A lone methionine sits among the strand residues of this binding site, in a hydrophobic patch shared with an isoleucine, a phenylalanine and a tyrosine, with charged loops nearby. The target is an NTF2 fold immunity protein domain-containing protein from Bacillota, and the binder is a 70-residue minibinder. Every structure and outcome here is a model's prediction, not an experimental measurement.

Target sequence: MNVTLKSTPAKYQPMASEMIQSLLALLKELTSLEEEVFKRNREMNAEKTVLNIPSNQIHPKWEELMTEYENSFKRIIEGKVSKKLISNGYVLKYENPSEYFYLNSDEFSLEFTMSKEDMAAITIRYNKAAIDMKHKFVLRLIDDKWLVDEKYYGFEGEDQWYSDRI

Starting binder: MTEKEKEVKKEIAKELFRLIKKNGGKFLSKEEMKKLFSPEVLKKLFKKSGLSDEEFKAVLDSALYDVFYQ

The two are predicted to dock like this:
Amino acid sequence: MNVTLKSTPAKYQPMASEMIQSLLALLKELTSLEEEVFKRNREMNAEKTVLNIPSNQIHPKWEELMTEYENSFKRIIEGKVSKKLISNGYVLKYENPSEYFYLNSDEFSLEFTMSKEDMAAITIRYNKAAIDMKHKFVLRLIDDKWLVDEKYYGFEGEDQWYSDRI
Amino acid sequence: MTEKEKEVKKEIAKELFRLIKKNGGKFLSKEEMKKLFSPEVLKKLFKKSGLSDEEFKAVLDSALYDVFYQ
């Protein structure tokens, strides 16, 4: 993993390491949750065959799994993600790979930008399906806490950013 | 695959990722993904590609495979 500071005056540079580590720890917890839910969903689908449940019907325990996922997701993001970003919704992710799968291999680069005291951006560049892709996380100081306040995705070589969910 | 076909495949894959994100960020079946492509988008991609019908279909299927199975 390569880390670059960009447009970050010297007075803000000491803050980068802690903010980067906090974001990566958050994303790693979400990755672990998504992988666990994926595994359990696969097991439920295999169990449907054993129980002679048609493949187009949901497993009897699927709602329980989704409730556990939602509760775990809320615990992980509590105090780390703003209400504004949560209001974009979230996807119940049980597909492989995880949204932040690049953390498993360290095959990503990270750019930290902080040009004012109450806002920072972390841009992660990674490859998926031979496409050079980007995530951007905007962190803001809200009620004396640094929270992830916005998230975007994009493609390398393009200026366009698209609004995203955490 | 030619360099031309590789570039067309990348544009198709980017559009597929945009469609996935608009549909709530989840992967859909290959058939459902094909339905999300509007006929106008596919026609525009095809005309821009300069590929034959057969070449374009092969490139599209290759892109769907990579996005769906990667």
């Amino acid at each position: 993993m390569n880390v670059t500071l960009k447009s970050t005056p010297a007075k803000y540079q000491p803050m980068a390491s802690e903010m980067i580590q906090s974001l990566l720890a958050l994303l790693k917890e979400l990755t672990s949750l998504e992988e666990e839910v994926f595994k359990r969903n696969r097991e439920m689908n295999a169990e449907k065959t054993v129980l002679n449940i048609p493949s187009n019907q949901i497993h009897p325990k699927w709602e329980e799994l989704m409730t556990e996922y939602e509760n775990s997701f809320k615990r992980i993001i509590e105090g780390k993600v703003s209400k504004k970003l949560i209001s974009n919704g979230y996807v119940l992710k049980y597909e492989n790979p995880s949204e932040y799968f690049y953390l498993n291999s360290d095959e990503f680069s990270l750019e930290f930008t902080m040009s004012k005291e109450d806002m920072a951006a972390i841009t992660i560049r990674y490859n998926k399906a031979a496409i050079d892709m980007k995530h951007k996380f905007v962190l803001r100081l809200i009620d004396d806490k640094w929270l992830v306040d916005e998230k975007y995705y994009g493609f390398e070589g393009e200026d366009q950013w698209y609004s995203d969910r955490i | 695959m030619t360099e031309k076909e590789k570039e067309v495949k990348k544009e198709i894959a980017k559009e597929l990722f945009r469609l996935i994100k608009k549909n709530g960020g989840k992967f859909l079946s290959k058939e459902e993904m094909k339905k999300l492509f509007s006929p106008e988008v596919l026609k525009k991609l095809f005309k821009k590609s300069g590929l034959s019908d057969e070449e374009f279909k092969a490139v599209l299927d290759s892109a769907l495979y990579d996005v769906f199975y990667q």

The binder starts with its first helix lying across target Ile131, Met133, Tyr153 and Phe155, and the following loop reaching target Glu95 and Arg165. Each trial makes swaps in the parent sequence, meaning the best binder so far.

Q: Where does a variant with phenylalanine 17 to aspartate and glycine 25 to leucine land relative to the parent sequence?

A: Far below it, by prediction. Binder Phe17, on the first helix, rests against target Lys128, Ala129, Ile131, Met133 and Phe155, while loop residue Gly25 only grazes the surface. The variant cannot be placed reliably. A charge probably suits that greasy patch poorly, though either swap could contribute.

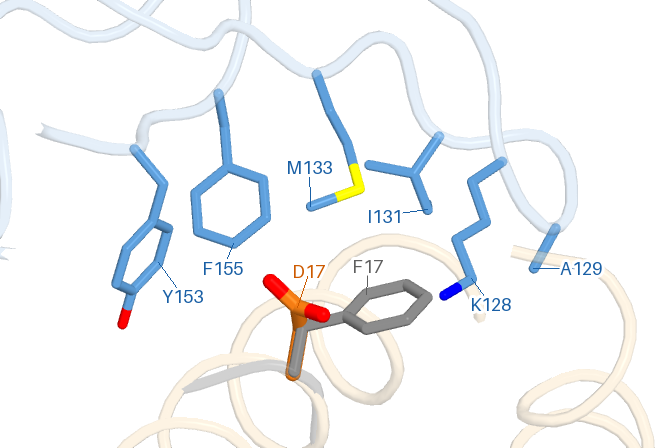
Phenylalanine 17 to aspartate, overlaid on the parent's pose, with the old side chain gray, the new one orange and target residues including Ile131, Met133 and Phe155 blue. These views use one predicted model apiece and draw its polar contacts as dashes; only those that persist from model to model count as bonds in the text.

Q: How do valine 41 to isoleucine and glutamine 70 to asparagine change predicted affinity?

A: They probably leave it unchanged, and the parent sequence stays. Binder position 41, in the third helix, has no lasting target contact either way. At the binder's tail, Gln70 leans on target Ala129, which the shorter Asn70 merely brushes.

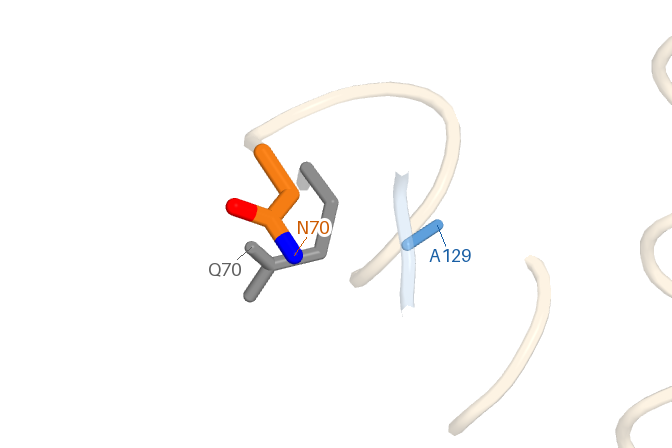
Glutamine 70 to asparagine, beside target Ala129.

Q: In which direction do arginine 18 to tyrosine and phenylalanine 27 to serine shift modelled affinity?

A: Downward. Binder Arg18, on the first helix, touches target Phe155, hydrogen bonds to Tyr162 and forms a salt bridge with Glu158. Tyrosine keeps only packing against Tyr162. In the binder's loop, Ser27 gains hydrogen bonds to the backbone of target Tyr94 and Glu95, apparently too little compensation.

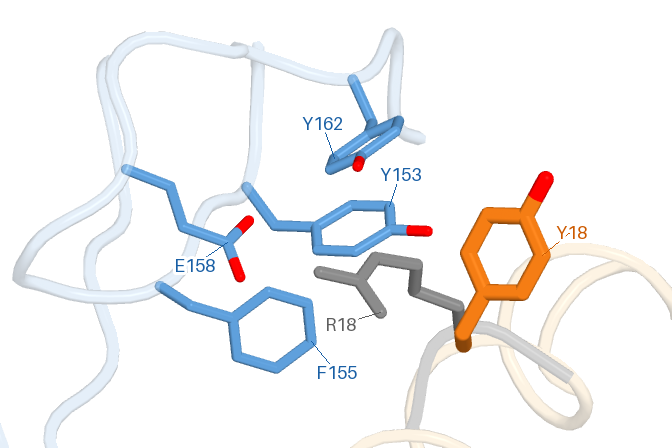
Arginine 18 to tyrosine, with target Phe155, Glu158 and Tyr162.

Q: Do lysine 14 to leucine and phenylalanine 17 to valine sacrifice predicted binding strength?

A: Yes, a great deal, and no dependable pose emerges. Binder Lys14, also on the first helix, lies against target Ile131 and Phe155 and pairs with Glu158. Leucine cannot make that salt bridge, and valine likely covers much less of the hydrophobic patch than phenylalanine.

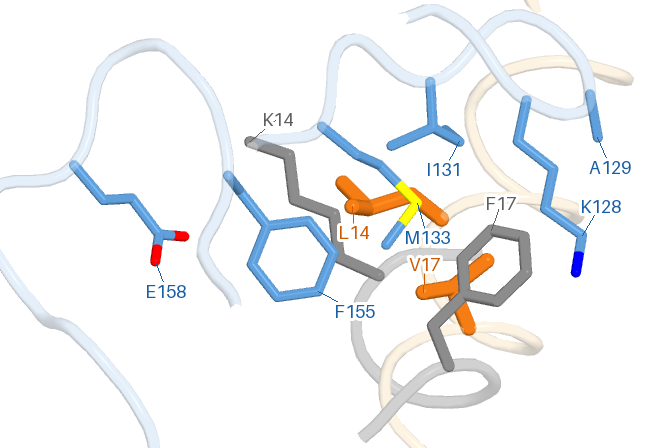
Lysine 14 to leucine and phenylalanine 17 to valine, with target Ile131, Met133, Phe155 and Glu158.

Q: If you try phenylalanine 27 to lysine and alanine 58 to isoleucine, what should you anticipate?

A: Essentially no predicted change, so neither is kept. Binder Lys27 still rests on target Glu95 and adds a backbone hydrogen bond there, while binder Gly24 loses its own to target Arg165. Position 58, in the binder's fourth helix, makes no stable contact.

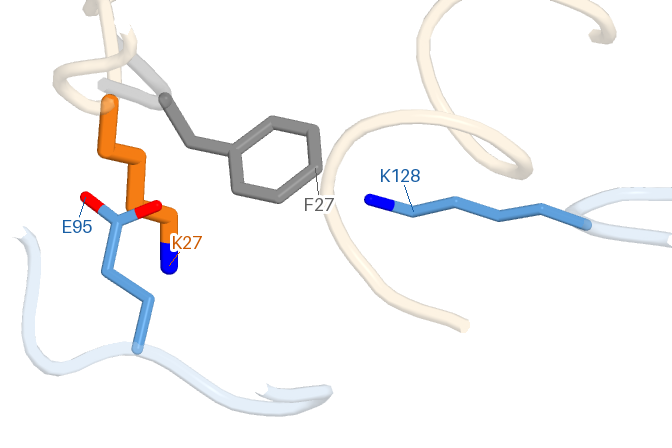
Phenylalanine 27 to lysine, with target Glu95 and Lys128.

Q: Do glycine 25 to aspartate and phenylalanine 27 to lysine compromise predicted binding?

A: No, they strengthen it, and both enter the parent sequence. Where glycine hardly reached, binder Asp25 meets target Val91 and forms a salt bridge with Lys93, while Lys27 stays against target Glu95. This seems to outweigh the nearby negative charges of target Glu99 and Asp164, and the loss of binder Arg18's salt bridge and Gly24's hydrogen bond. The previous trial hints that aspartate matters more, without isolating it.

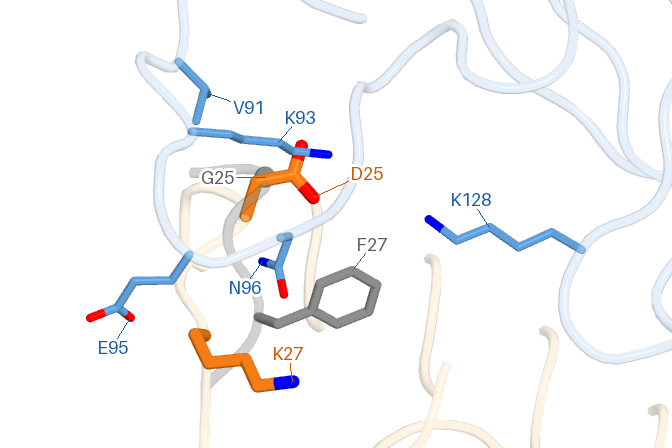
Glycine 25 to aspartate and phenylalanine 27 to lysine, with target Val91, Lys93 and Glu95.

Q: Where do phenylalanine 17 to isoleucine and lysine 21 to threonine leave the design?

A: Far below the parent sequence in the prediction. Binder Ile17 retains target Met133 and Phe155 but loses Lys128, Ala129 and Ile131. A helical turn along, Thr21 still touches target Tyr153 but lacks lysine's salt bridges to Glu99 and Asp164. Lost reach and lost charge probably both matter.

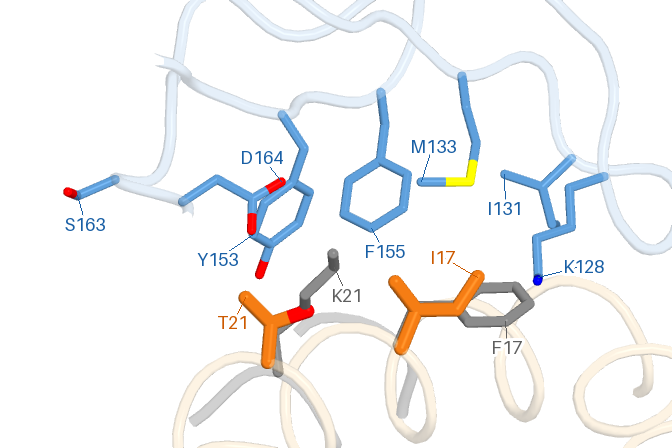
Phenylalanine 17 to isoleucine and lysine 21 to threonine, with target Met133, Tyr153, Phe155 and Asp164.

Q: How do aspartate 25 to glycine and glutamine 70 to glycine change computed affinity?

A: They probably lower it. Without these side chains, the binder's loop gives up its packing against target Val91 and its salt bridge with Lys93, and the tail lets go of target Ala129.

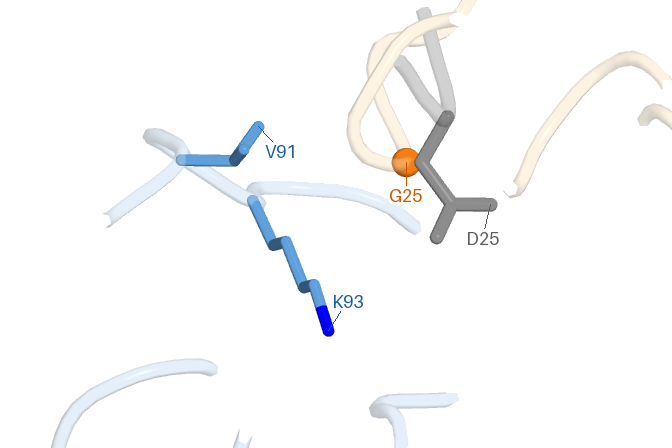
Aspartate 25 to glycine, with target Val91 and Lys93.

Q: Which way do lysine 14 to leucine and arginine 18 to leucine move predicted affinity?

A: Sharply downward, leaving no trustworthy pose. In the parent sequence, Lys14 pairs with target Glu158 and Arg18 leans on target Tyr162. Leucines remove positive charge beside an acidic loop, which suggests that hydrophobicity alone is not enough here.

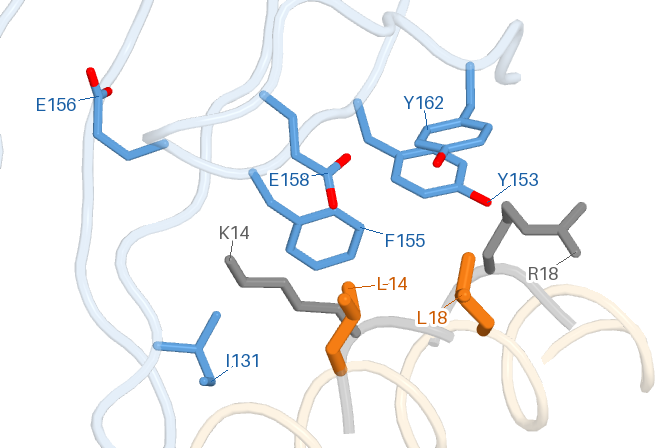
Lysine 14 to leucine and arginine 18 to leucine, with target Phe155, Glu158 and Tyr162.

Q: Is modelled binding strength sacrificed by glutamate 11 to aspartate and aspartate 25 to isoleucine?

A: Yes, heavily. Shortening binder residue 11, on the first helix, withdraws a like charge from target Glu158, and binder Arg18 regains its salt bridge there. However, Ile25 loses hold of target Val91 and Lys93, and the binder's tail leaves target Ala129. Those losses appear to dominate.

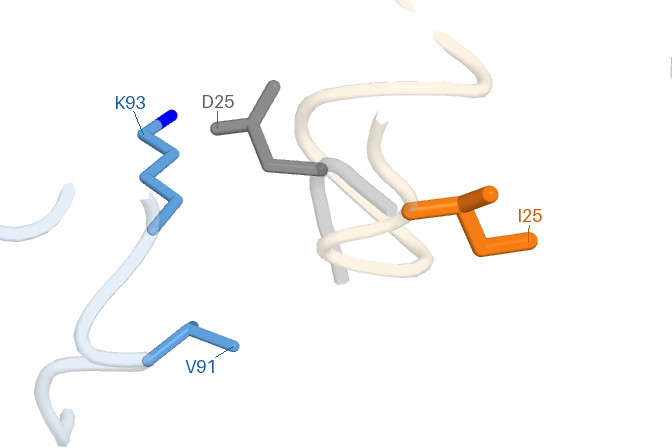
Aspartate 25 to isoleucine, with target Val91 and Lys93.

Q: What would you expect from glutamate 11 to lysine and phenylalanine 17 to methionine?

A: A decline in predicted binding. Binder Lys11 finds no steady partner. Met17 keeps most of the ring's contacts but misses target Ala129, while binder Gln70 picks up target Pro97. A flexible chain may fill the patch less snugly than a flat ring.

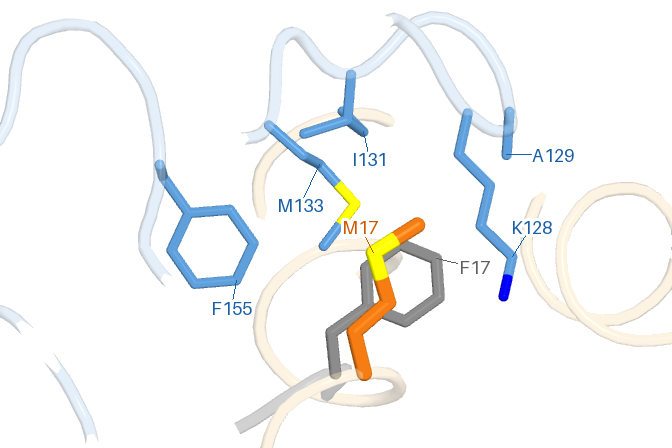
Phenylalanine 17 to methionine, with target Ala129, Ile131, Met133 and Phe155.

Q: Is predicted binding compromised by lysine 14 to isoleucine and aspartate 25 to isoleucine?

A: Yes, severely, and the binder's placement becomes uncertain. The swaps remove the charges that paired with target Glu158 and Lys93, plausibly loosening helix and loop together.

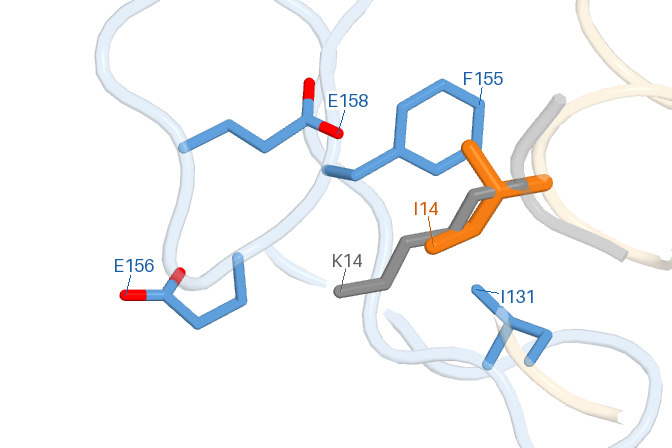
Lysine 14 to isoleucine, with target Ile131, Phe155 and Glu158.

Q: Where does a variant with valine 59 to alanine and glutamine 70 to serine land?

A: Above the parent sequence, by prediction, so both swaps carry forward. Binder Ser70 keeps the tail against target Ala129 and adds Lys128. Position 59, in the fourth helix, has no regular contact either way, and binder Asp25 is no longer close to target Asp164. A better seated tail or less repulsion could help, but neither swap is tested alone.

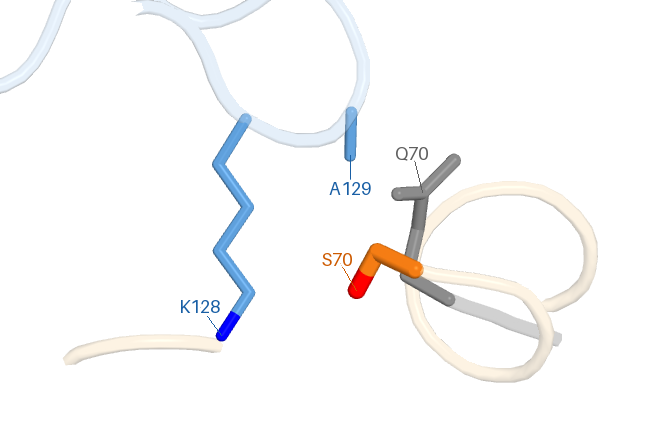
Glutamine 70 to serine, with target Lys128 and Ala129.

Q: What do valine 41 to isoleucine and tyrosine 69 to aspartate do to predicted affinity?

A: They probably lower it. Neither binder position holds the target before or after, but Ser70 slips off target Lys128 and Asp25 again approaches target Asp164. Ile41 appeared in a neutral trial earlier, so the new charge on the fourth helix is the likelier cause, perhaps indirectly.

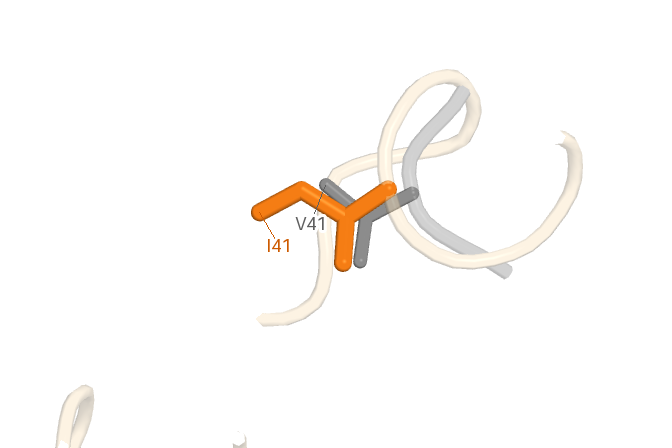
Valine 41 to isoleucine, with no target residue near enough to draw.

Q: In which direction do aspartate 25 to glutamine and lysine 26 to asparagine shift expected affinity?

A: Steeply downward. Binder Asp25 rests on target Lys93, whereas Gln25 only skims Val91. Binder residue 26 goes from brushing target Asn96 to lying against Val91 and Lys93, and Ser70 loses target Lys128. The loop seems to rearrange, with its new contacts a poor substitute.

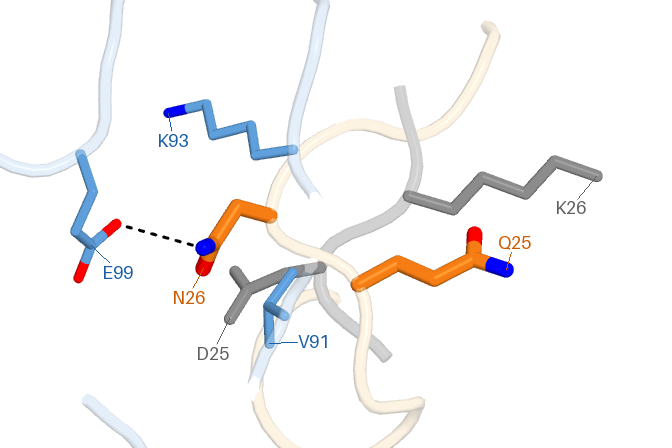
Aspartate 25 to glutamine and lysine 26 to asparagine, with the old binder overlaid on the new pose beside target Val91, Lys93 and Glu99.

Q: Do lysine 22 to arginine and lysine 48 to alanine cost any computed binding strength?

A: Yes, it falls. These positions, in the binder's first and third helices, engage the target in neither version. Binder Ser70 loses target Lys128 and Asp25 nears target Asp164, but the contacts offer no direct explanation.

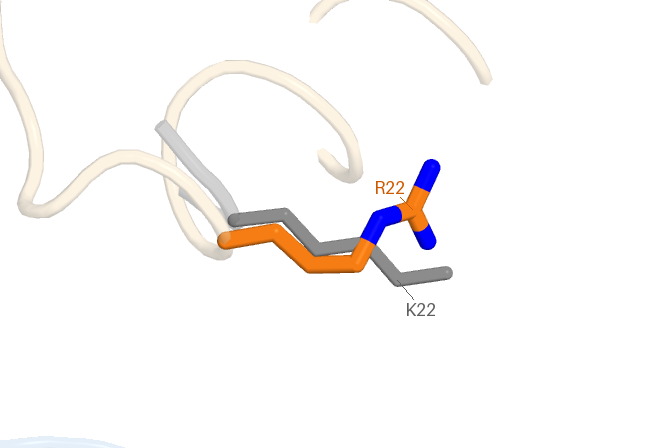
Lysine 22 to arginine, with no target residue close enough to show.

Q: If you try arginine 18 to glutamate and lysine 27 to tyrosine, what should you anticipate?

A: A large predicted decline, with no convincing pose. Binder Arg18 lies against target Tyr153, Phe155 and Tyr162, and Lys27 against target Glu95 and Asn96. Both swaps remove positive charge near acidic residues, and glutamate may also repel target Glu158.

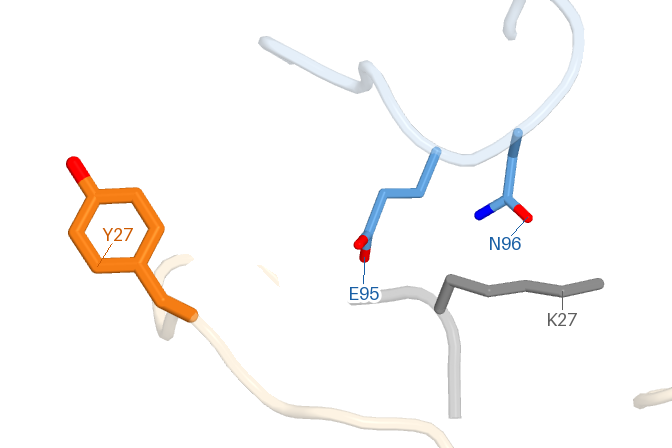
Lysine 27 to tyrosine, overlaid on the parent's pose beside target Glu95 and Asn96.

Q: Do phenylalanine 37 to methionine and tyrosine 69 to asparagine compromise modelled binding?

A: No, they strengthen it, and both are kept. Neither binder position, 37 in a loop or 69 in the fourth helix, has a persistent target contact before or after. Binder Asp25 even returns toward the like charge of target Asp164, so the contacts leave this gain unexplained.

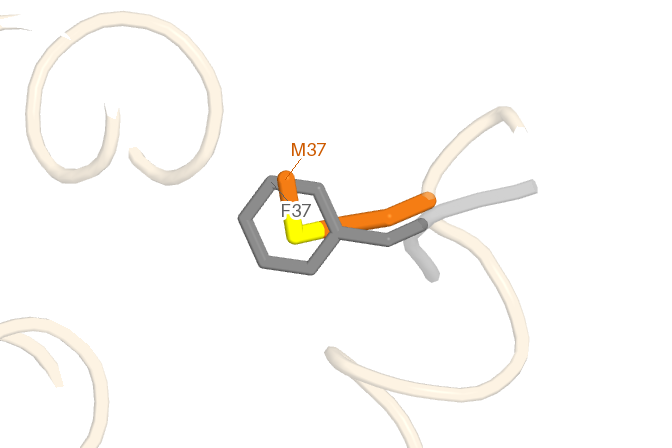
Phenylalanine 37 to methionine, with no target residue near enough to draw.

That variant is the best overall, predicted to be far better than the start. It carries glycine 25 to aspartate, phenylalanine 27 to lysine, phenylalanine 37 to methionine, valine 59 to alanine, tyrosine 69 to asparagine and glutamine 70 to serine.

Final binder: MTEKEKEVKKEIAKELFRLIKKNGDKKLSKEEMKKLMSPEVLKKLFKKSGLSDEEFKAALDSALYDVFNS

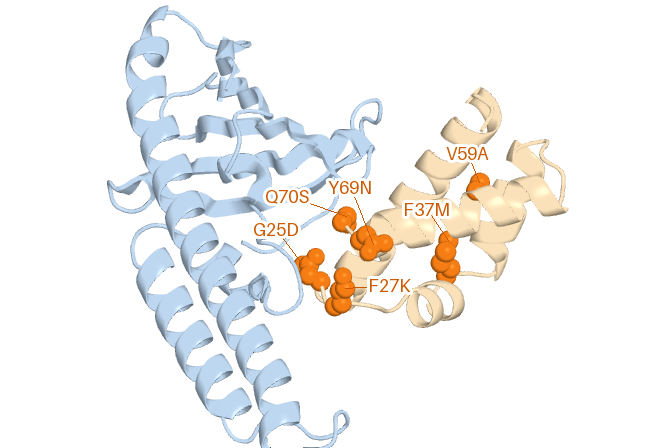
The final complex, with the target pale blue, the binder pale orange and side chains that differ from the start as orange spheres.

For this target, the predictions favor a binder whose first helix carries the interface, with an aromatic Phe17 over target Ile131, Met133 and Phe155. Around it they favor long, positive side chains that both pack and pair: Lys14 and Arg18 toward target Glu158, and Lys21 toward target Glu99 and Asp164. In the binder's loop they favor Asp25, within reach of target Lys93 or, in the final model, Arg165, alongside Lys27 against target Glu95 and Asn96. A small, polar Ser70 suits the tail beside target Lys128.

Because the swaps come in pairs, each preference is an inference. Still, the predictions argue against replacing the ring at binder position 17, stripping positive charge from 14, 18 or 21, or trading Asp25 for glycine, isoleucine or glutamine. They also caution against treating positions away from the interface as free to change, since swaps there move the outcome in both directions.